# Designing a minibinder for a head decoration protein

The target is a head decoration protein from Negativicutes.

Target sequence: MAELITTTTGVHYDDLIGGTNVSVVTANVAVSGATLARGALLTVTDGTAAASAKGAAANAILAASVVAEDTVATVYVKGQFNRESVIVAEGDDINSHEAELRNVGIYLTSLKG

Starting binder: SAELSRLARNAARLIRMPDEEFLAQAGSFRHELKNVRSPGIRRNLRRFFEEQAFRVRGKSEEVREAYRRFIEELAR

Predicted structure:
């Protein structure tokens, strides 16, 4: 229920969800001391998410914003997401992550406009 | 982006402040939001404020109104 509602809402509000040909899958992971917006590219290591540093391997996308006091984040681990809407580190390029994201079931699409 | 991250962190800090301190800084912060030129950053910040709105639900009417004005400013 929440997954379906989140997918529909995300597409309508921020253009992050890129399509429904691949089902969106979420997971709850740990976070600590982070303030991040929905759509942030993430590296989850041993169950803990952090914003992906420039050039670092990435494997998830933040589903809902978090602030420093939060200890749990909901993240997308599979699905289709518009490359223009994924937030990356300063100087990074989302397209450089495309192959590694595809390997974990995250597929980049483009906004139709 | 560094601008988005900085503004989101500043927003989160304001949300944690007591009402009096929040209100003292709200006008200045709204002015800063007005000066954000990137449509993408404006949309991401607006979504951020919408998602975090529950954190001001128990605050004074003045704080809730100022918070709403942040969202309105970013929708322009």
């Amino acid at each position: 229920m929440a997954e379906l509602i989140t997918t529909t809402t995300g597409v309508h509000y921020d253009d992050l969800i890129g399509g429904t040909n691949v089902s969106v899958v979420t997971a709850n992971v740990a976070v600590s001391g982070a303030t991040l917006a929905r759509g942030a590219l993430l590296t989850v290591t041993d169950g803990t998410a952090a914003a992906s540093a420039k050039g670092a391997a990435a494997n998830a996308i933040l589903a809902a914003s978090v602030v420093a006091e939060d200890t749990v984040a909901t993240v997308y681990v599979k699905g289709q997401f518009n490359r223009e809407s994924v937030i990356v580190a300063e100087g990074d390029d989302i397209n450089s992550h495309e192959a590694e994201l595809r390997n974990v079931g995250i597929y980049l699409t483009s906004l139709k406009g | 982006s560094a601008e988005l991250s900085r503004l989101a962190r500043n927003a989160a800090r304001l949300i944690r402040m007591p009402d009096e301190e929040f209100l003292a800084q709200a006008g200045s912060f709204r002015h800063e939001l007005k000066n954000v030129r990137s449509p993408g950053i404006r949309r991401n910040l607006r979504r951020f404020f919408e998602e975090q709105a529950f954190r001001v639900r128990g605050k004074s009417e003045e704080v809730r109104e100022a918070y709403r004005r942040f969202i309105e400013e970013l929708a322009r």

All structures and effects on binding described here are predicted by computer, not measured.

## The binder's first and third helices

Q: What does the edit G40K, in the binder's helix 3, do?

A: It is predicted to improve binding. G40 has no lasting contact with the target, whereas K40 hydrogen-bonds to the backbone of target E84. Lysine probably helps by carrying a hydrogen-bond donor out to a backbone oxygen. This design becomes the current lead.

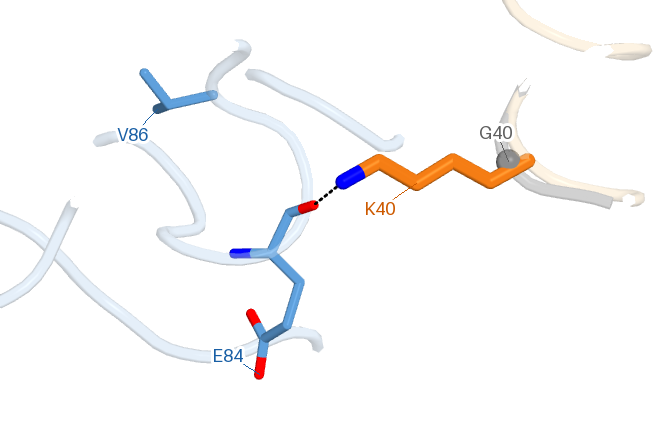
G40K near target E84 and V86, with the old residue in gray, the new one in orange and target residues in blue. Each close-up shows one of several predicted models, with close polar atoms joined by dashes; some don't hold up in repeat predictions, and the text doesn't count them.

Q: How does the current lead respond to R16I with Q52K?

A: The predicted effect is strongly negative, with no reliable bound structure. Binder R16 forms a salt bridge with target E69, which isoleucine cannot do. Binder Q52 hydrogen-bonds to target S65, including its backbone, and rests against target V67. Either loss could be responsible, and neither edit is kept.

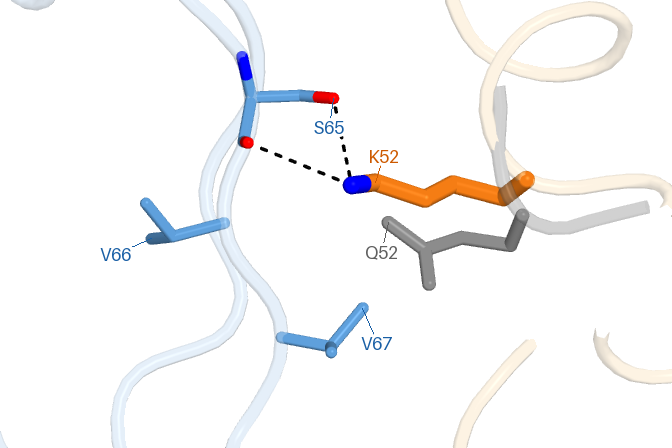
Q52K beside target S65, V66 and V67.

Q: What if A8S and F48Y each add a hydroxyl?

A: The modelled interaction gets much weaker, and the binder's placement becomes uncertain. In the current lead, A8 grazes target T35, while F48 packs against target T35, S65 and V67. A hydroxyl buried here might lack a hydrogen-bond partner. The pair is dropped.

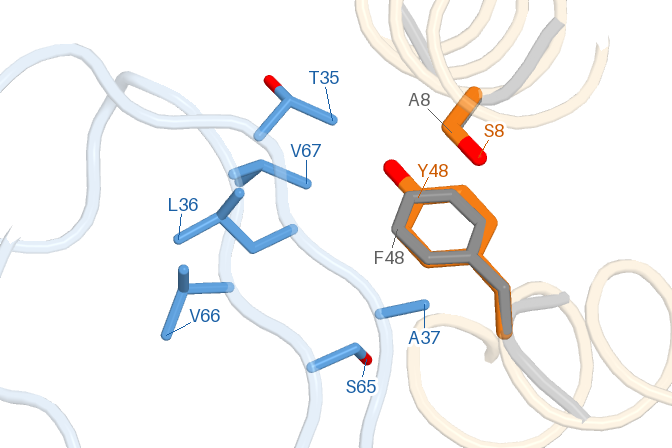
F48Y and A8S laid onto the earlier pose, with target T35–A37 and S65–V67.

Q: And F48Y paired with R55I?

A: Predicted affinity is far lower, again without a trustworthy pose. Besides altering the packed ring, this round removes binder R55, which lies against target V67 and forms a salt bridge with target D70. Tyrosine is suspect in both rounds, but is never tested alone. The current lead stays.

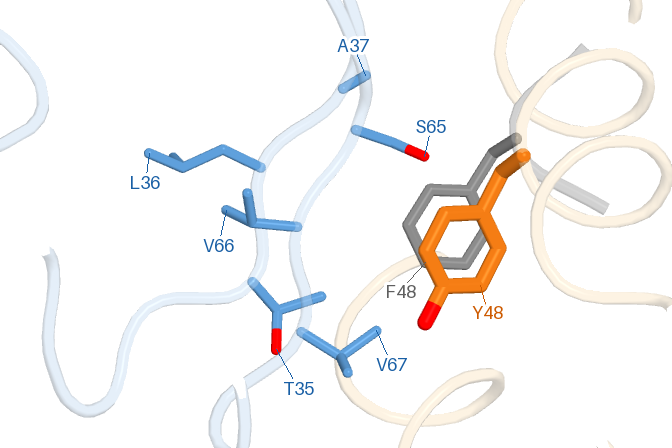
F48Y laid onto the earlier pose, with target T35–A37 and S65–V67.

Q: What comes of A12S together with K40R?

A: They are predicted to impair binding severely, leaving no clear docking position. Serine makes binder A12's nonpolar contact with target V67 more polar. Arginine keeps K40's charge, but its broader tip may fit the backbone of target E84 differently. The effects cannot be separated, and both edits are discarded.

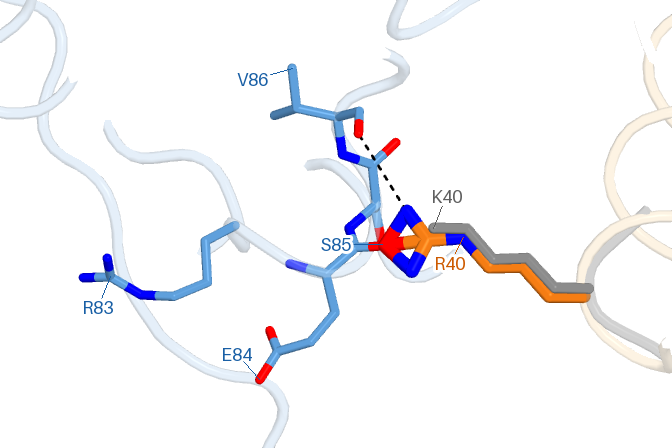
K40R near target R83, E84, S85 and V86.

## The binder's N terminus and the middle of helix 3

Q: What happens with A2R alone?

A: The predicted effect is strongly negative, and no dependable complex emerges. Binder A2 only brushes target E90. Arginine might seem a natural partner for that glutamate, and so light a contact does not explain the result. A2 stays.

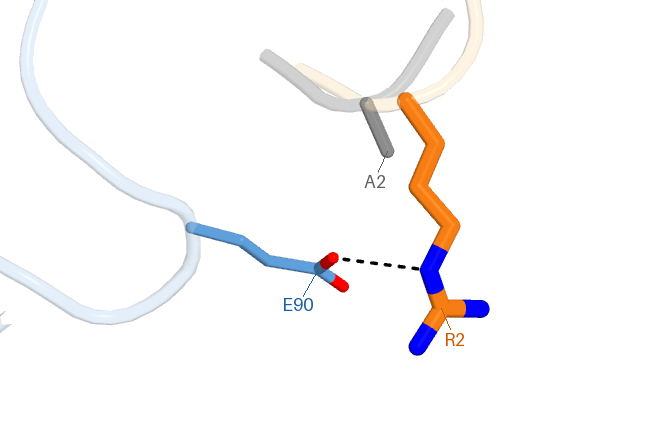
A2R near target E90.

Q: How does E51H fare?

A: Predicted affinity falls sharply, and the pose is uncertain. Binder E51 hydrogen-bonds to both the side chain and the backbone of target S65. Histidine's shorter, stiffer side chain probably cannot reproduce that arrangement. As the only edit, it singles out E51 as important, so the glutamate remains.

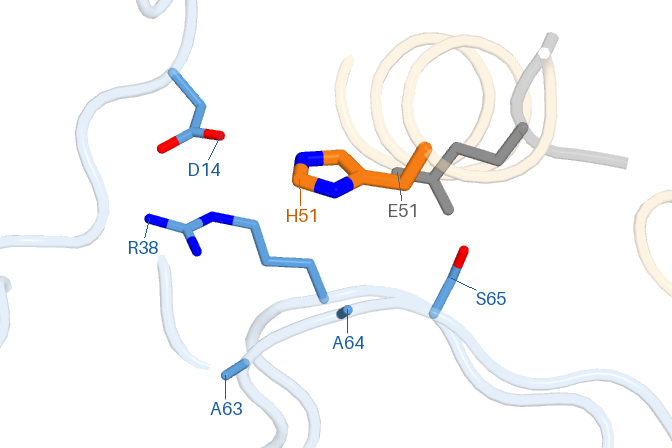
E51H among target D14, R38 and A63–S65.

Q: What is the effect of S1A with R47F?

A: The modelled interaction gets weaker. Binder residue 1 stays in light contact around target V88 and E90. R47 lies against target R38 despite their like charges, whereas F47 packs on target Y13 and D14. Binder E51 also gains a hydrogen bond and packing with target H12. These favorable-looking changes do not account for the decline, and the pair is set aside.

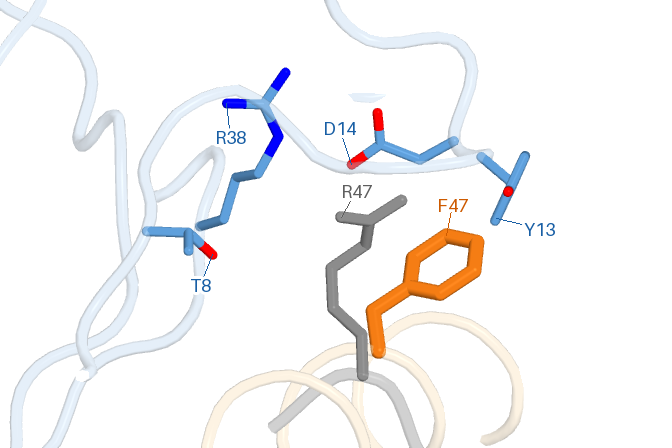
R47F with target T8, Y13, D14 and R38.

Q: Where do A8Q and F48S leave the design?

A: Its predicted affinity is much lower. The binder adopts a different pose, in which neither new residue keeps a steady hold on the target. Losing the ring that packs against target T35, S65 and V67 is a plausible cause, although A8Q may contribute. The current lead is unchanged.

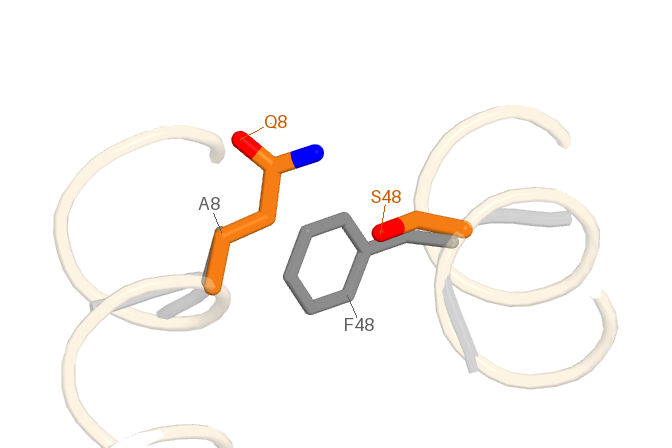
F48S and A8Q, with the old binder laid onto the new pose.

Q: What does shortening a side chain with Q52N do?

A: It is predicted to impair binding greatly, with no convincing pose. Asparagine keeps the amide but is one carbon shorter. Binder Q52 probably needs its full length to hydrogen-bond to target S65 while lying against target V67. Glutamine is retained.

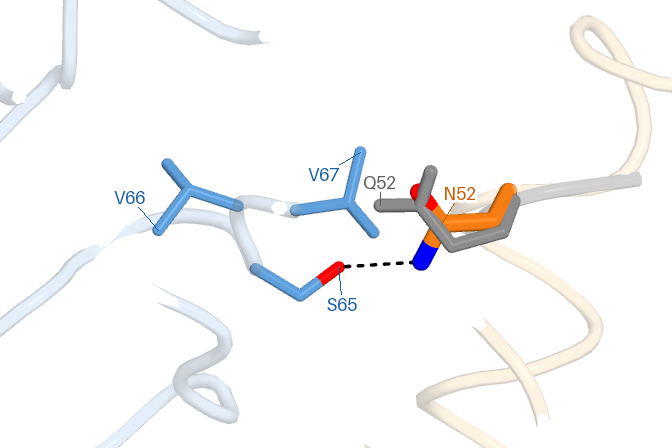
Q52N beside target S65, V66 and V67.

## Across the binder's three helices

Q: What follows from F29L with N44H?

A: The modelled interaction gets stronger. Binder position 29, in helix 2, has no steady target contact before or after. In helix 3, N44 only skims target I87, whereas H44 packs against it and hydrogen-bonds to the backbones of target R38 and S85. A ring that is also polar seems suited to this mixed surface, though F29L could act through the fold. Both edits join the current lead.

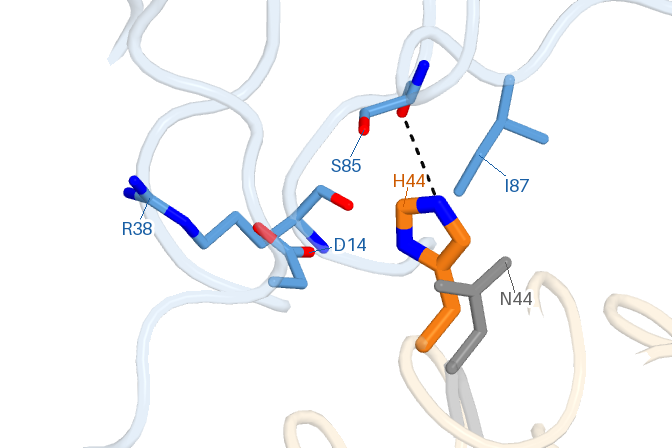
N44H among target D14, R38, S85 and I87.

Q: What if E50D and E51D shorten two neighboring acids?

A: Predicted affinity is far lower, with no reliable placement. Binder E50 has no regular target contact, but E51 supplies hydrogen bonds to target S65. Aspartate keeps the charge and may simply fall short, although E50D could also disturb the helix. Both glutamates stay.

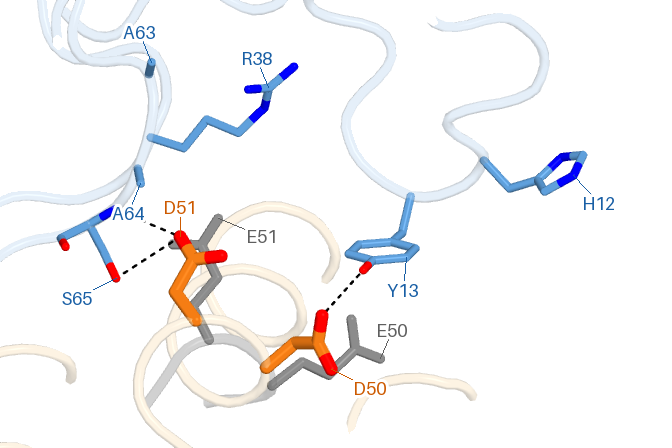
E51D and E50D with target H12, Y13, R38 and A63–S65.

Q: How do A12Y and E51A turn out?

A: The predicted effect is strongly negative, and the complex is poorly defined. Tyrosine may crowd target V67 where binder A12 fits, while alanine at 51 removes the side-chain hydrogen bonds to target S65. Neither edit is isolated, and neither goes forward.

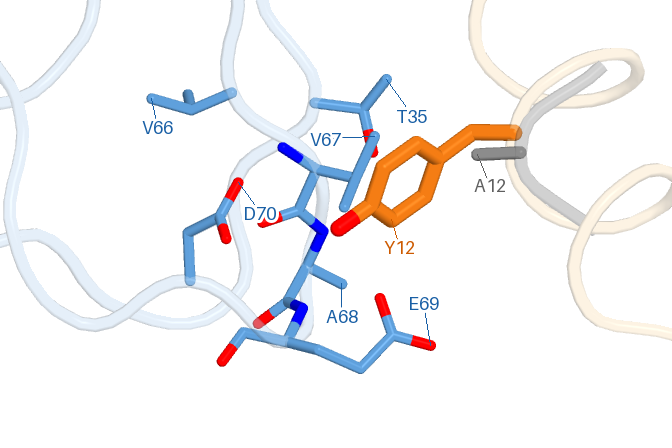
A12Y laid onto the earlier pose, with target T35 and V66–D70.

Q: What about A8L with H31E?

A: They are predicted to improve binding. Binder A8 only grazes target T35, while L8 packs against target L36 and A37. Binder R9 and F48 lose their packing on T35, and position 31 in helix 2 has no persistent target contact either way. Leucine's greater nonpolar reach is the likelier explanation, but H31E is not tested separately. The current lead takes both edits.

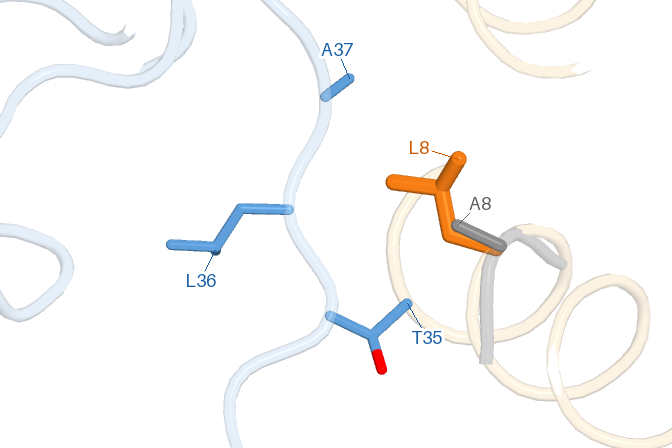
A8L beside target T35, L36 and A37.

## The start of the binder's chain

Q: What does S1F do to the current lead?

A: The modelled interaction gets much weaker. Binder S1 lightly touches target I87, V88 and E90, whereas F1 packs on I87 and V88. Binder R55 gains a salt bridge with target E69, but K40 loses a hydrogen bond it has by now formed with the backbone of target V86. The ring may shift the binder unfavorably, though these contacts hardly explain so large a drop. S1 stays.

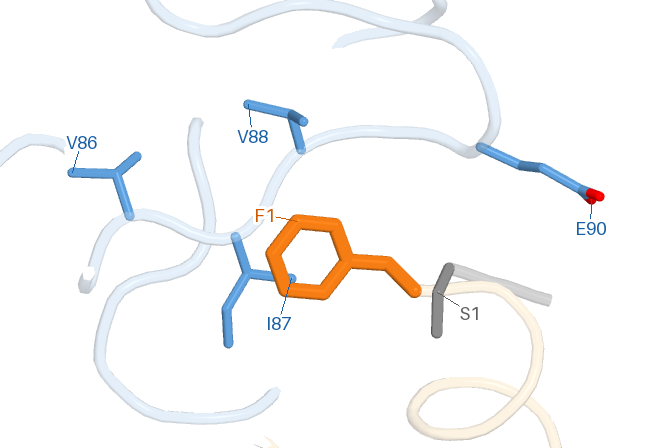
S1F near target V86, I87, V88 and E90.

Q: What results from A2F with R55S?

A: Predicted affinity is much lower, and no credible pose is found. In the current lead, binder A2's backbone hydrogen-bonds to target E90, and R55 forms a salt bridge with target D70. A bulky ring might disturb the first contact, and serine cannot replace the second. Both edits are dropped.

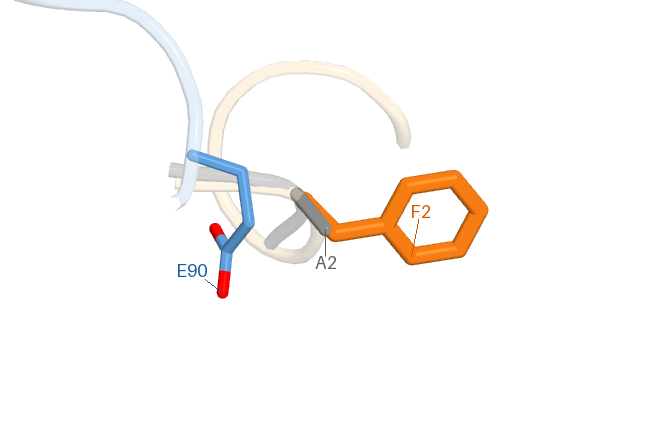
A2F laid onto the earlier pose, near target E90.

## What this target wants from a binder

The best design carries A8L, F29L, H31E, G40K and N44H. Its predicted binding is far better than the starting binder's, and its interface is modelled with confidence.

Final binder: SAELSRLLRNAARLIRMPDEEFLAQAGSLREELKNVRSPKIRRHLRRFFEEQAFRVRGKSEEVREAYRRFIEELAR

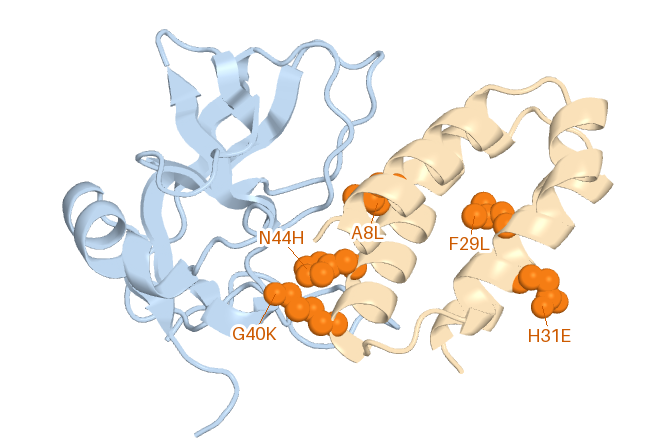
The final complex, with the target pale blue, the binder pale orange and side chains that differ from the start as orange spheres.

Around target S65, the predictions favor long hydrogen-bonding side chains, namely binder E51 and Q52. Each is sensitive to a single edit. Nonpolar contacts surround them: binder F48 against target S65 and V67, the small A12 against V67, and L8 against target L36 and A37. Binder R16 and R55 add salt bridges to target E69 and D70. The evidence for these surrounding positions comes from paired edits, so it is less certain.

Along target E84–I87, the predictions favor binder K40, which hydrogen-bonds to the backbones of E84 and V86, and H44, which joins binder L4 in packing on I87. The backbone hydrogen bonds first seen for H44 do not appear in the final model.

The predictions argue against bulky residues at binder positions 1 and 2, shorter side chains at 51 and 52 and, more tentatively, hydroxyls at 12 and 48. They also caution against judging an edit by local chemistry alone: added packing and the removal of a like-charge pair both appear in designs with weaker predicted binding.